# Designing a minibinder against an Emiliania huxleyi pentapeptide repeat protein

A tryptophan on an exposed strand was the landmark of this site on the pentapeptide repeat-containing protein from Emiliania huxleyi. The starting minibinder, 69 residues long, surrounded it with side chains from one strand and two helices.

Target sequence: MWRGATLWLSVFSRVHLERALFDADTNCNGLTLRGCSLERATLAHTSLERLTVQGGSMAEADLSHATVSSCALRGAVLTGASLASASLSDTNLSNAVLEGADLRYASLQRVALDGASLVGASLEFADLRTATGLATADLTGARLAGARGLPPASAAGR

Starting design: QLTFIFYMENITNPRLFIFAIKQHNKPNKAVEEAEKKGKSKEEIKKLMQDLLKEMKEAIKKFEEEEKKQ

Folding the sequences together gives this model.
């Protein structure tokens, strides 16, 4: 009987797929994206499980209505991306660049945001009550109307 | 720990990338089932080696078909 860990990794490096379309049946279970450009890719309504992103860019990608669970997105570049109405859980977004990103109505359950840049992001009606690291995230200019779970000292327009 | 790496680089064809991701889903499911059935380390290693070969062949075939268009 095998009692050790078994890991299957699919690593994609230097993928340049602007406007790539993922269908609803695509899942990214265990994928690693290294140095990939997925700028403006459509990932709306997809399920992303255990995705690892190392470098590259997902700027302006459409992740609206996506389910994002157990993903390693530390330092991910999501500038101007849409995460509107997305459901994120157990995901590391520490040091991620979410400047100008659209997170309206997003649910961020147990999501780490330490050091993330949310400068100018739209967080209206987002649920951040179980997110962590907001005290060190940069919320300068973020739109926060209706958002839940924000620390008072980090609110934009204080 | 057994670690197998399927690696692709320098992809610019969106259809190829999506196809490769869909091939990735098959090994993950097969490995999970083999582990639940209590397969030995050597059985899992052989399964993973076979799956890697199948993925490479499927991707090569896909690329050849794309050139016909």
């Amino acid at each position: 009987m095998w009692r050790g860990a078994t890991l299957w990794l699919s690593v994609f490096s230097r993928v340049h797929l602007e406007r790539a379309l993922f269908d609803a049946d695509t899942n990214c279970n265990g994928l690693t994206l290294r140095g990939c450009s997925l700028e403006r890719a459509t990932l709306a309504h997809t399920s992303l499980e255990r995705l690892t992103v190392q470098g590259g860019s997902m700027a302006e990608a459409d992740l609206s209505h996506a389910t994002v669970s157990s993903c390693a997105l530390r330092g991910a570049v999501l500038t101007g991306a849409s995460l509107a109405s997305a459901s994120l859980s157990d995901t590391n977004l520490s040091n991620a660049v979410l400047e100008g990103a659209d997170l309206r109505y997003a649910s961020l359950q147990r999501v780490a945001l330490d050091g993330a840049s949310l400068v100018g992001a739209s967080l209206e009606f987002a649920d951040l009550r179980t997110a962590t690291g907001l005290a060190t995230a940069d919320l300068t200019g973020a739109r926060l109307a209706g958002a839940r779970g924000l620390p008072p000292a980090s609110a934009a327009g204080r | 720990q057994l670690t197998f790496i399927f690696y692709m680089e320098n992809i610019t064809n969106p259809r190829l990338f999506i196809f490769a991701i869909k091939q990735h889903n098959k090994p993950n499911k097969a490995v999970e089932e083999a582990e639940k059935k209590g397969k030995s380390k050597e059985e899992i290693k052989k399964l993973m080696q076979d799956l890697l070969k199948e993925m490479k062949e499927a991707i090569k075939k896909f690329e050849e078909e794309e050139k016909k268009q």

That tryptophan was target Trp8. The binder's strand paired with the target backbone from Ala5 to Ser13, while its first helix covered target Phe12, Phe22 and Leu31. All structures and binding effects described here were computed, not measured. Each step changed binder residues in the best design so far.

## Step 1: Asn10Asp

Asn10Asp was predicted to be tolerated, without improving on the start. This loop residue kept its backbone hydrogen bond to target Ser13, and its hydrogen bond to target Arg14 became a salt bridge. The change was not kept.

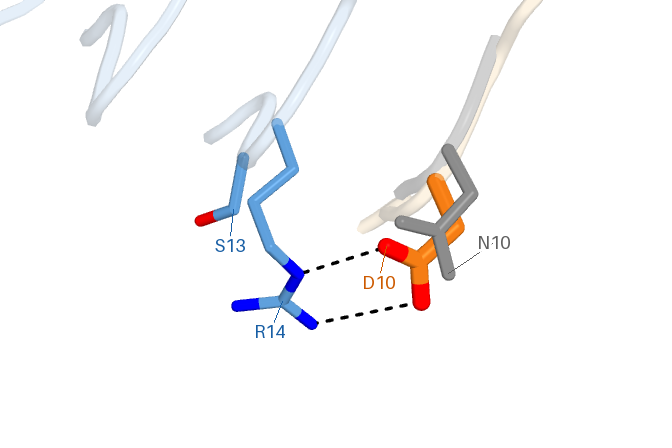
Asn10Asp beside target Ser13 and Arg14, with the old side chain gray, the new one orange and target residues blue. Here and below, any dashes link polar atoms that lie close in one sampled model; the description keeps to bonds found in a majority of the models.

## Step 2: Leu2Met, Asn10Asp, Ile44Leu

Leu2Met, Asn10Asp and Ile44Leu left the modelled interaction about the same and were set aside. Binder Met2 in the strand and Leu44 in the second helix still lay against target Trp2, although Met2 lost target Thr6. The salt bridge to target Arg14 reappeared.

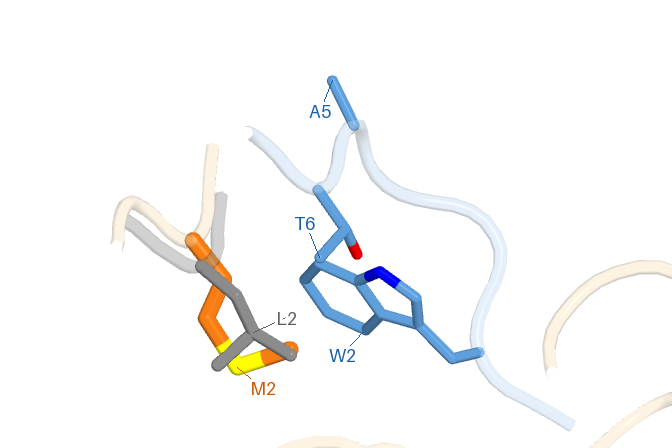
Leu2Met with target Trp2, Ala5 and Thr6.

## Step 3: Asn25Ser, Pro27Met, Glu35Asn, Ile44Met

The helix changes Asn25Ser, Pro27Met, Glu35Asn and Ile44Met were together predicted to be harmless, but were not adopted. Binder Ser25 and Asn35 hydrogen-bonded to the target backbone at Asn27 and Thr6, respectively. Binder Met27 stayed on target Trp8, while binder Met44 traded target Trp2 for Thr6.

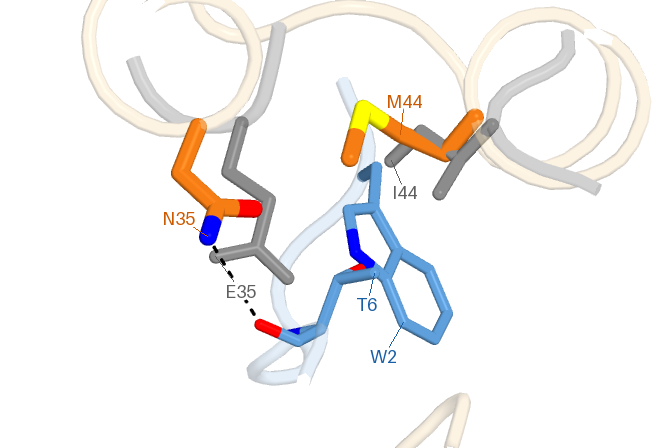
Glu35Asn and Ile44Met with target Trp2 and Thr6.

## Step 4: Glu32His

Glu32His was predicted to be neutral, so the starting design stood. Neither side chain at this first-helix position touched the target consistently, which probably explained the indifference.

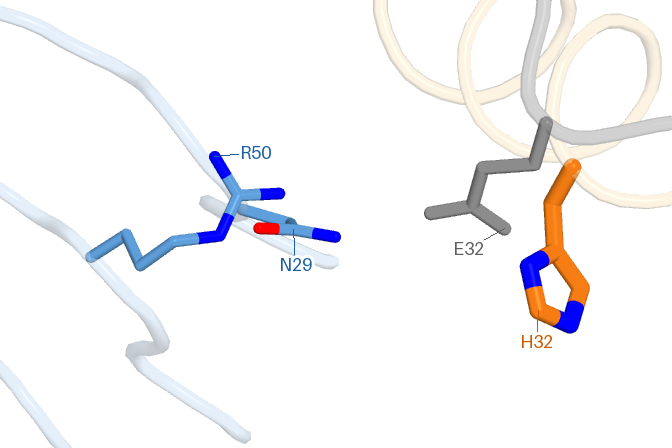
Glu32His with target Asn29 and Arg50.

## Step 5: Phe6Arg

Phe6Arg was predicted to be damaging and was rejected. The phenylalanine had rested against target Ser10 and Phe12 from the middle of the paired strand. The variant could not be placed reliably, but a charge plausibly suited this partly aromatic patch poorly.

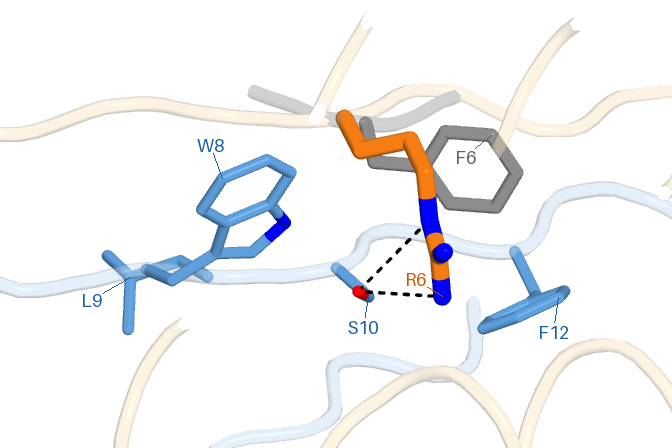
Phe6Arg with target Trp8, Leu9, Ser10 and Phe12.

## Step 6: Leu2Ile, Glu9Lys, His24Arg

Leu2Ile, Glu9Lys and His24Arg brought no predicted gain or loss and were dropped. In the binder's strand, Ile2 still touched target Trp2, while binder Lys9 replaced a salt bridge to target Arg14 with a like charge. Binder Arg24, in the first helix, preserved histidine's hydrogen bonds to target Ser10 and the Asn29 backbone, adding one to the target Asn27 backbone. Opposing effects may have cancelled.

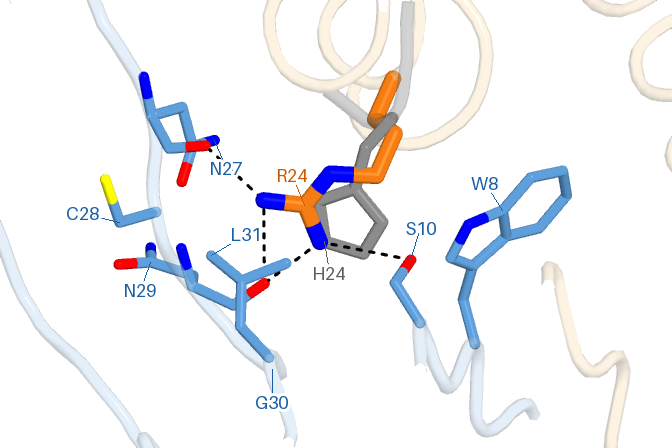
His24Arg with target Ser10, Asn27, Asn29 and Leu31.

## Step 7: Ile21Ser

With Ile21Ser the modelled interaction got stronger, giving a new best design so far. In the first helix, isoleucine had touched target Thr26 and Leu31. Serine kept the latter contact and hydrogen-bonded to the backbone of target Asn27. A small hydroxyl side chain apparently suited this target loop, even though binder Lys22 lost its salt bridge to target Asp23.

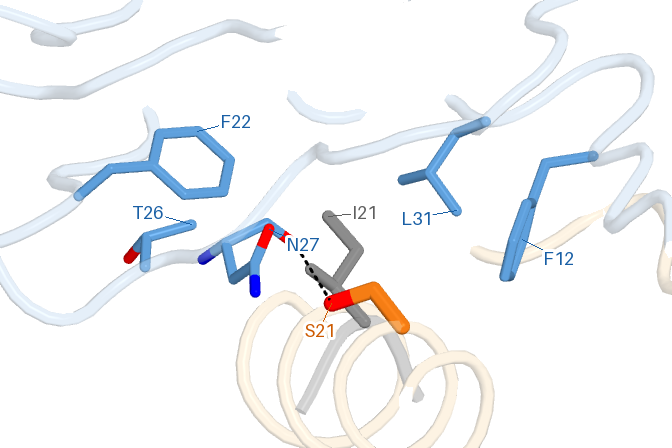
Ile21Ser with target Thr26, Asn27 and Leu31.

## Step 8: Pro14Trp, Glu35Tyr, Gly38Leu

Pro14Trp, Glu35Tyr and Gly38Leu produced a large predicted loss and were discarded. In the first helix, the proline had met target Leu17 and Ala20, and the glutamate target Trp2 and Thr6; the loop glycine had only grazed target Met1. No dependable binding arrangement emerged. Added bulk may have interfered, but no single change could be blamed.

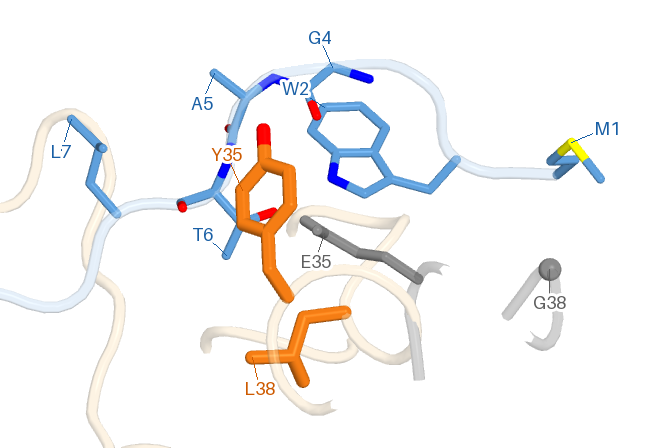
Glu35Tyr and Gly38Leu, overlaid on the earlier design's pose, with target Met1, Trp2 and Thr6.

## Step 9: Ile5Thr, Tyr7Glu, Ile18Phe

Ile5Thr, Tyr7Glu and Ile18Phe produced a large predicted gain, and all were carried forward. Binder Phe18, in the first helix, reached target Thr26 as well as Phe22. The two strand positions became more polar and largely gave up contact with target Val11 and Ser13. Aromatic packing may have contributed, although the changes were not tested separately.

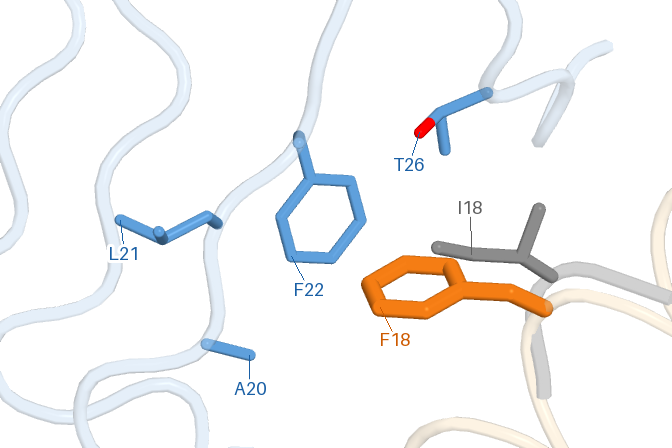
Ile18Phe with target Phe22 and Thr26.

## Step 10: Asn10Asp

In this new background, Asn10Asp was again predicted to be harmless and was left out. A salt bridge to target Arg14 once more replaced the hydrogen bond, perhaps adding little because water competes for surface charges.

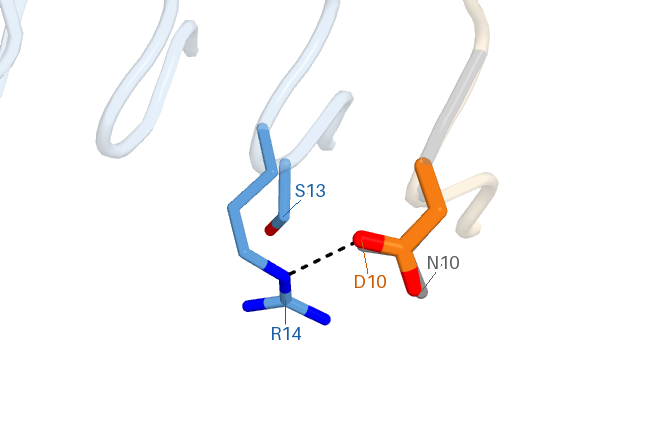
Asn10Asp with target Ser13 and Arg14.

## Step 11: Phe4Gln, Asn10Asp, Pro27Asn, Ile44Leu

The combination of Phe4Gln, Asn10Asp, Pro27Asn and Ile44Leu was predicted to be advantageous and became the best design so far. Binder Gln4 maintained the strand pairing and, like binder Asn27, still lay against target Trp8, which evidently accepted polar amide neighbours. Binder Asp10 paired with target Arg14, and binder Leu44 stayed on target Trp2. Those last two changes had appeared in neutral steps, hinting at positions 4 and 27 without isolating either.

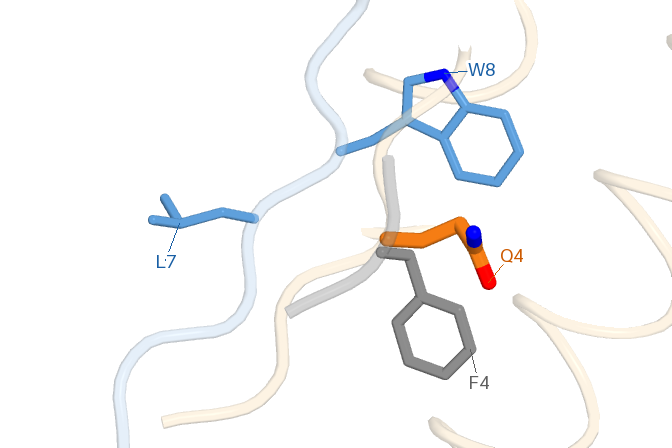
Phe4Gln with target Leu7 and Trp8.

## Step 12: His24Tyr

His24Tyr made the modelled interaction much weaker, so histidine stayed. Tyrosine retained most of the packing and bonded to the target backbone at Trp8 and Gly30, but lost the hydrogen bonds to target Ser10 and the Asn29 backbone. Arginine had kept both in step 6, suggesting that these particular bonds mattered.

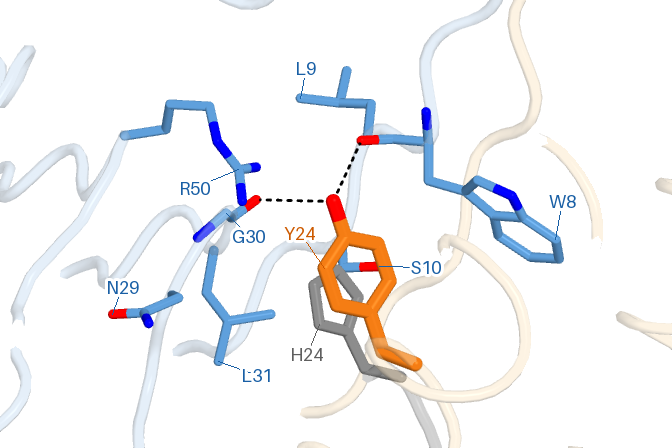
His24Tyr with target Trp8, Ser10, Asn29 and Gly30.

## Step 13: Met8Leu, Glu9Asn, Pro14Val

Met8Leu, Glu9Asn and Pro14Val were jointly predicted to be harmful and were not kept. Binder Leu8 preserved the strand pairing and contact with target Phe12, and binder Val14 leaned on target Leu17. Binder Asn9 lost the salt bridge to target Arg14, but that loss had been tolerated in step 6, so the contacts offered no clear explanation.

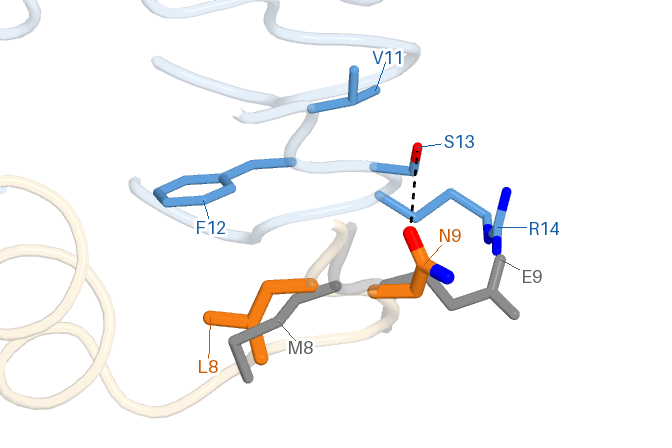
Met8Leu and Glu9Asn with target Phe12, Ser13 and Arg14.

## Step 14: Leu2Lys, Glu7Pro, Pro14Thr, Lys41Asp

Leu2Lys, Glu7Pro, Pro14Thr and Lys41Asp were predicted to be severely damaging as a set and were rejected. Binder Lys2 lost leucine's backbone bonds to target Ala5 and Leu7, along with most of its packing. Proline, lacking an amide hydrogen, may have further unsettled the strand. Binder Thr14 and Asp41 still reached target Leu17 and Trp2, respectively.

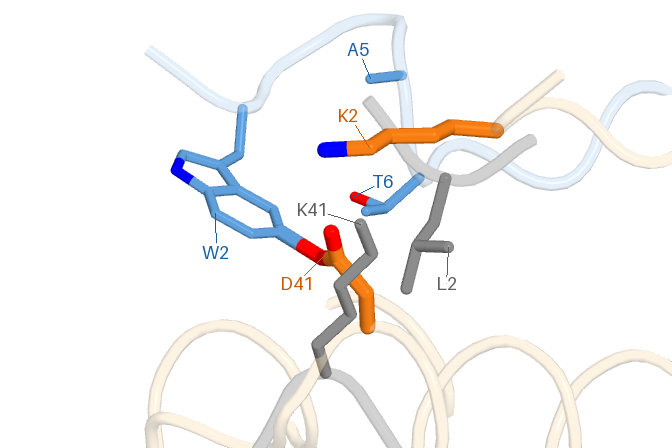
Leu2Lys and Lys41Asp with target Trp2, Ala5 and Thr6.

## Step 15: Ala20Pro

Ala20Pro led to a large predicted loss, and alanine was retained. Its methyl group had sat against target Phe12. The variant's placement was uncertain, but proline likely distorted the first helix where it crossed this aromatic residue.

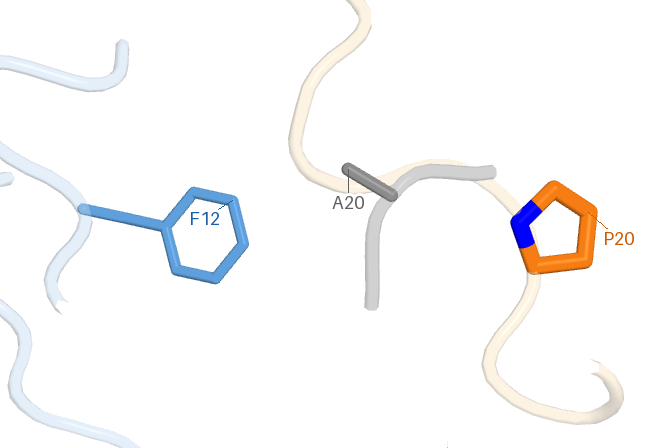
Ala20Pro, overlaid on the earlier design's pose, with target Phe12.

## Step 16: Ala20Ser, His24Phe, Glu35Lys, Leu51Val

With Ala20Ser, His24Phe, Glu35Lys and Leu51Val, the modelled interaction got weaker, and none was adopted. Binder Ser20 and Val51 still touched target Phe12 and Trp8, respectively. Binder Phe24 lacked histidine's hydrogen bonds, and binder Lys35 exchanged bonds to target Trp2 and Thr6 for one to the target Gly4 backbone. Either loss could have contributed.

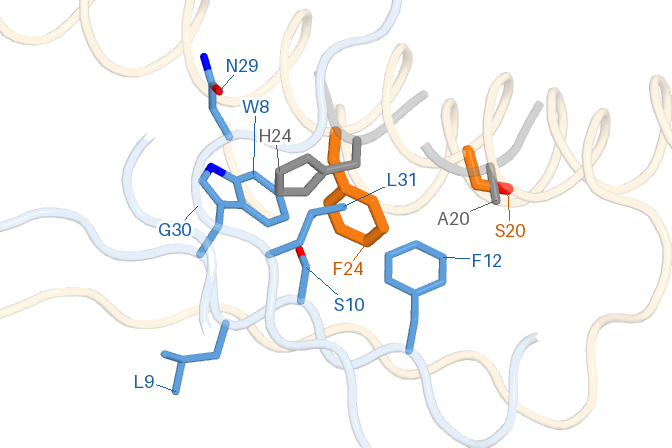
His24Phe and Ala20Ser with target Trp8, Ser10, Phe12 and Asn29.

## Step 17: Glu7Tyr, His24Ile, Asn25His, Leu51Ile

Glu7Tyr, His24Ile, Asn25His and Leu51Ile amounted to a predicted loss and were dropped. Binder Tyr7 regained packing against target Val11, while binder His25 and Ile51 stayed on target Asn27 and Trp8, respectively. Binder Ile24 could not hydrogen-bond to target Ser10 or Asn29, a plausible cause in light of step 12.

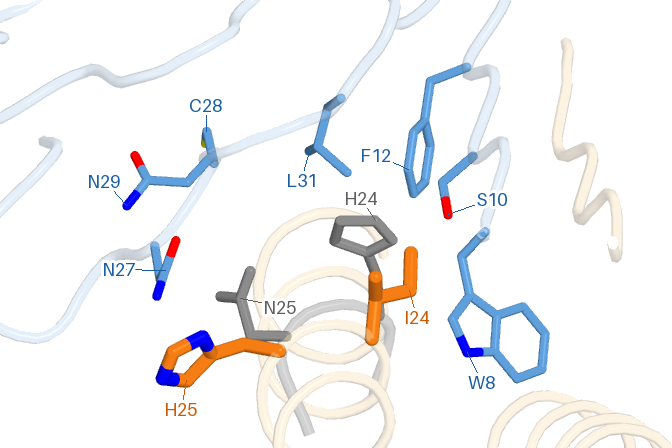
His24Ile and Asn25His with target Ser10, Phe12, Asn27 and Asn29.

## The final design

The best design overall came from step 11 and represented a large predicted gain over the start. It carried Phe4Gln, Ile5Thr, Tyr7Glu, Asn10Asp, Ile18Phe, Ile21Ser, Pro27Asn and Ile44Leu, and its interface was modelled with confidence.

Final sequence: QLTQTFEMEDITNPRLFFFASKQHNKNNKAVEEAEKKGKSKEELKKLMQDLLKEMKEAIKKFEEEEKKQ

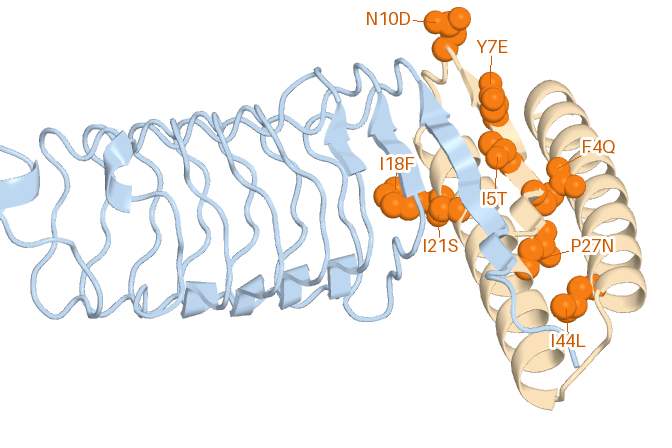
The final complex, with the target pale blue, the binder pale orange and side chains that differ from the start as orange spheres.

## What this target wants from a binder

The predictions favored an intact strand, with binder positions 2, 4, 6 and 8 pairing along the target backbone. Position 2 suited a nonpolar side chain against target Trp2, and position 6 preferred phenylalanine to arginine. Around target Trp8, amides at binder positions 4, 27 and 28 sat alongside nonpolar residues at 48, 51 and 52.

In the binder's first helix, the favored pattern was Phe17, Phe18 and a small Ala20 over target Phe12 and Phe22, followed by polar residues. Serine at binder position 21 was the only change predicted to be helpful alone, although its contacts did not persist in the final model. Position 24 appeared to need hydrogen bonds to target Ser10 and the Asn29 backbone, supplied by histidine or, in one combination, arginine. Binder Glu35 bonded to target Trp2 and Thr6. Acids at binder positions 9 and 10 complemented target Arg14, though the second offered no predicted gain by itself.

The predictions argued against proline at binder position 20 and tyrosine at 24. Less certainly, because the changes came in groups, they also disfavored phenylalanine or isoleucine at 24, lysine at 2, proline within the strand, and replacing binder Pro14.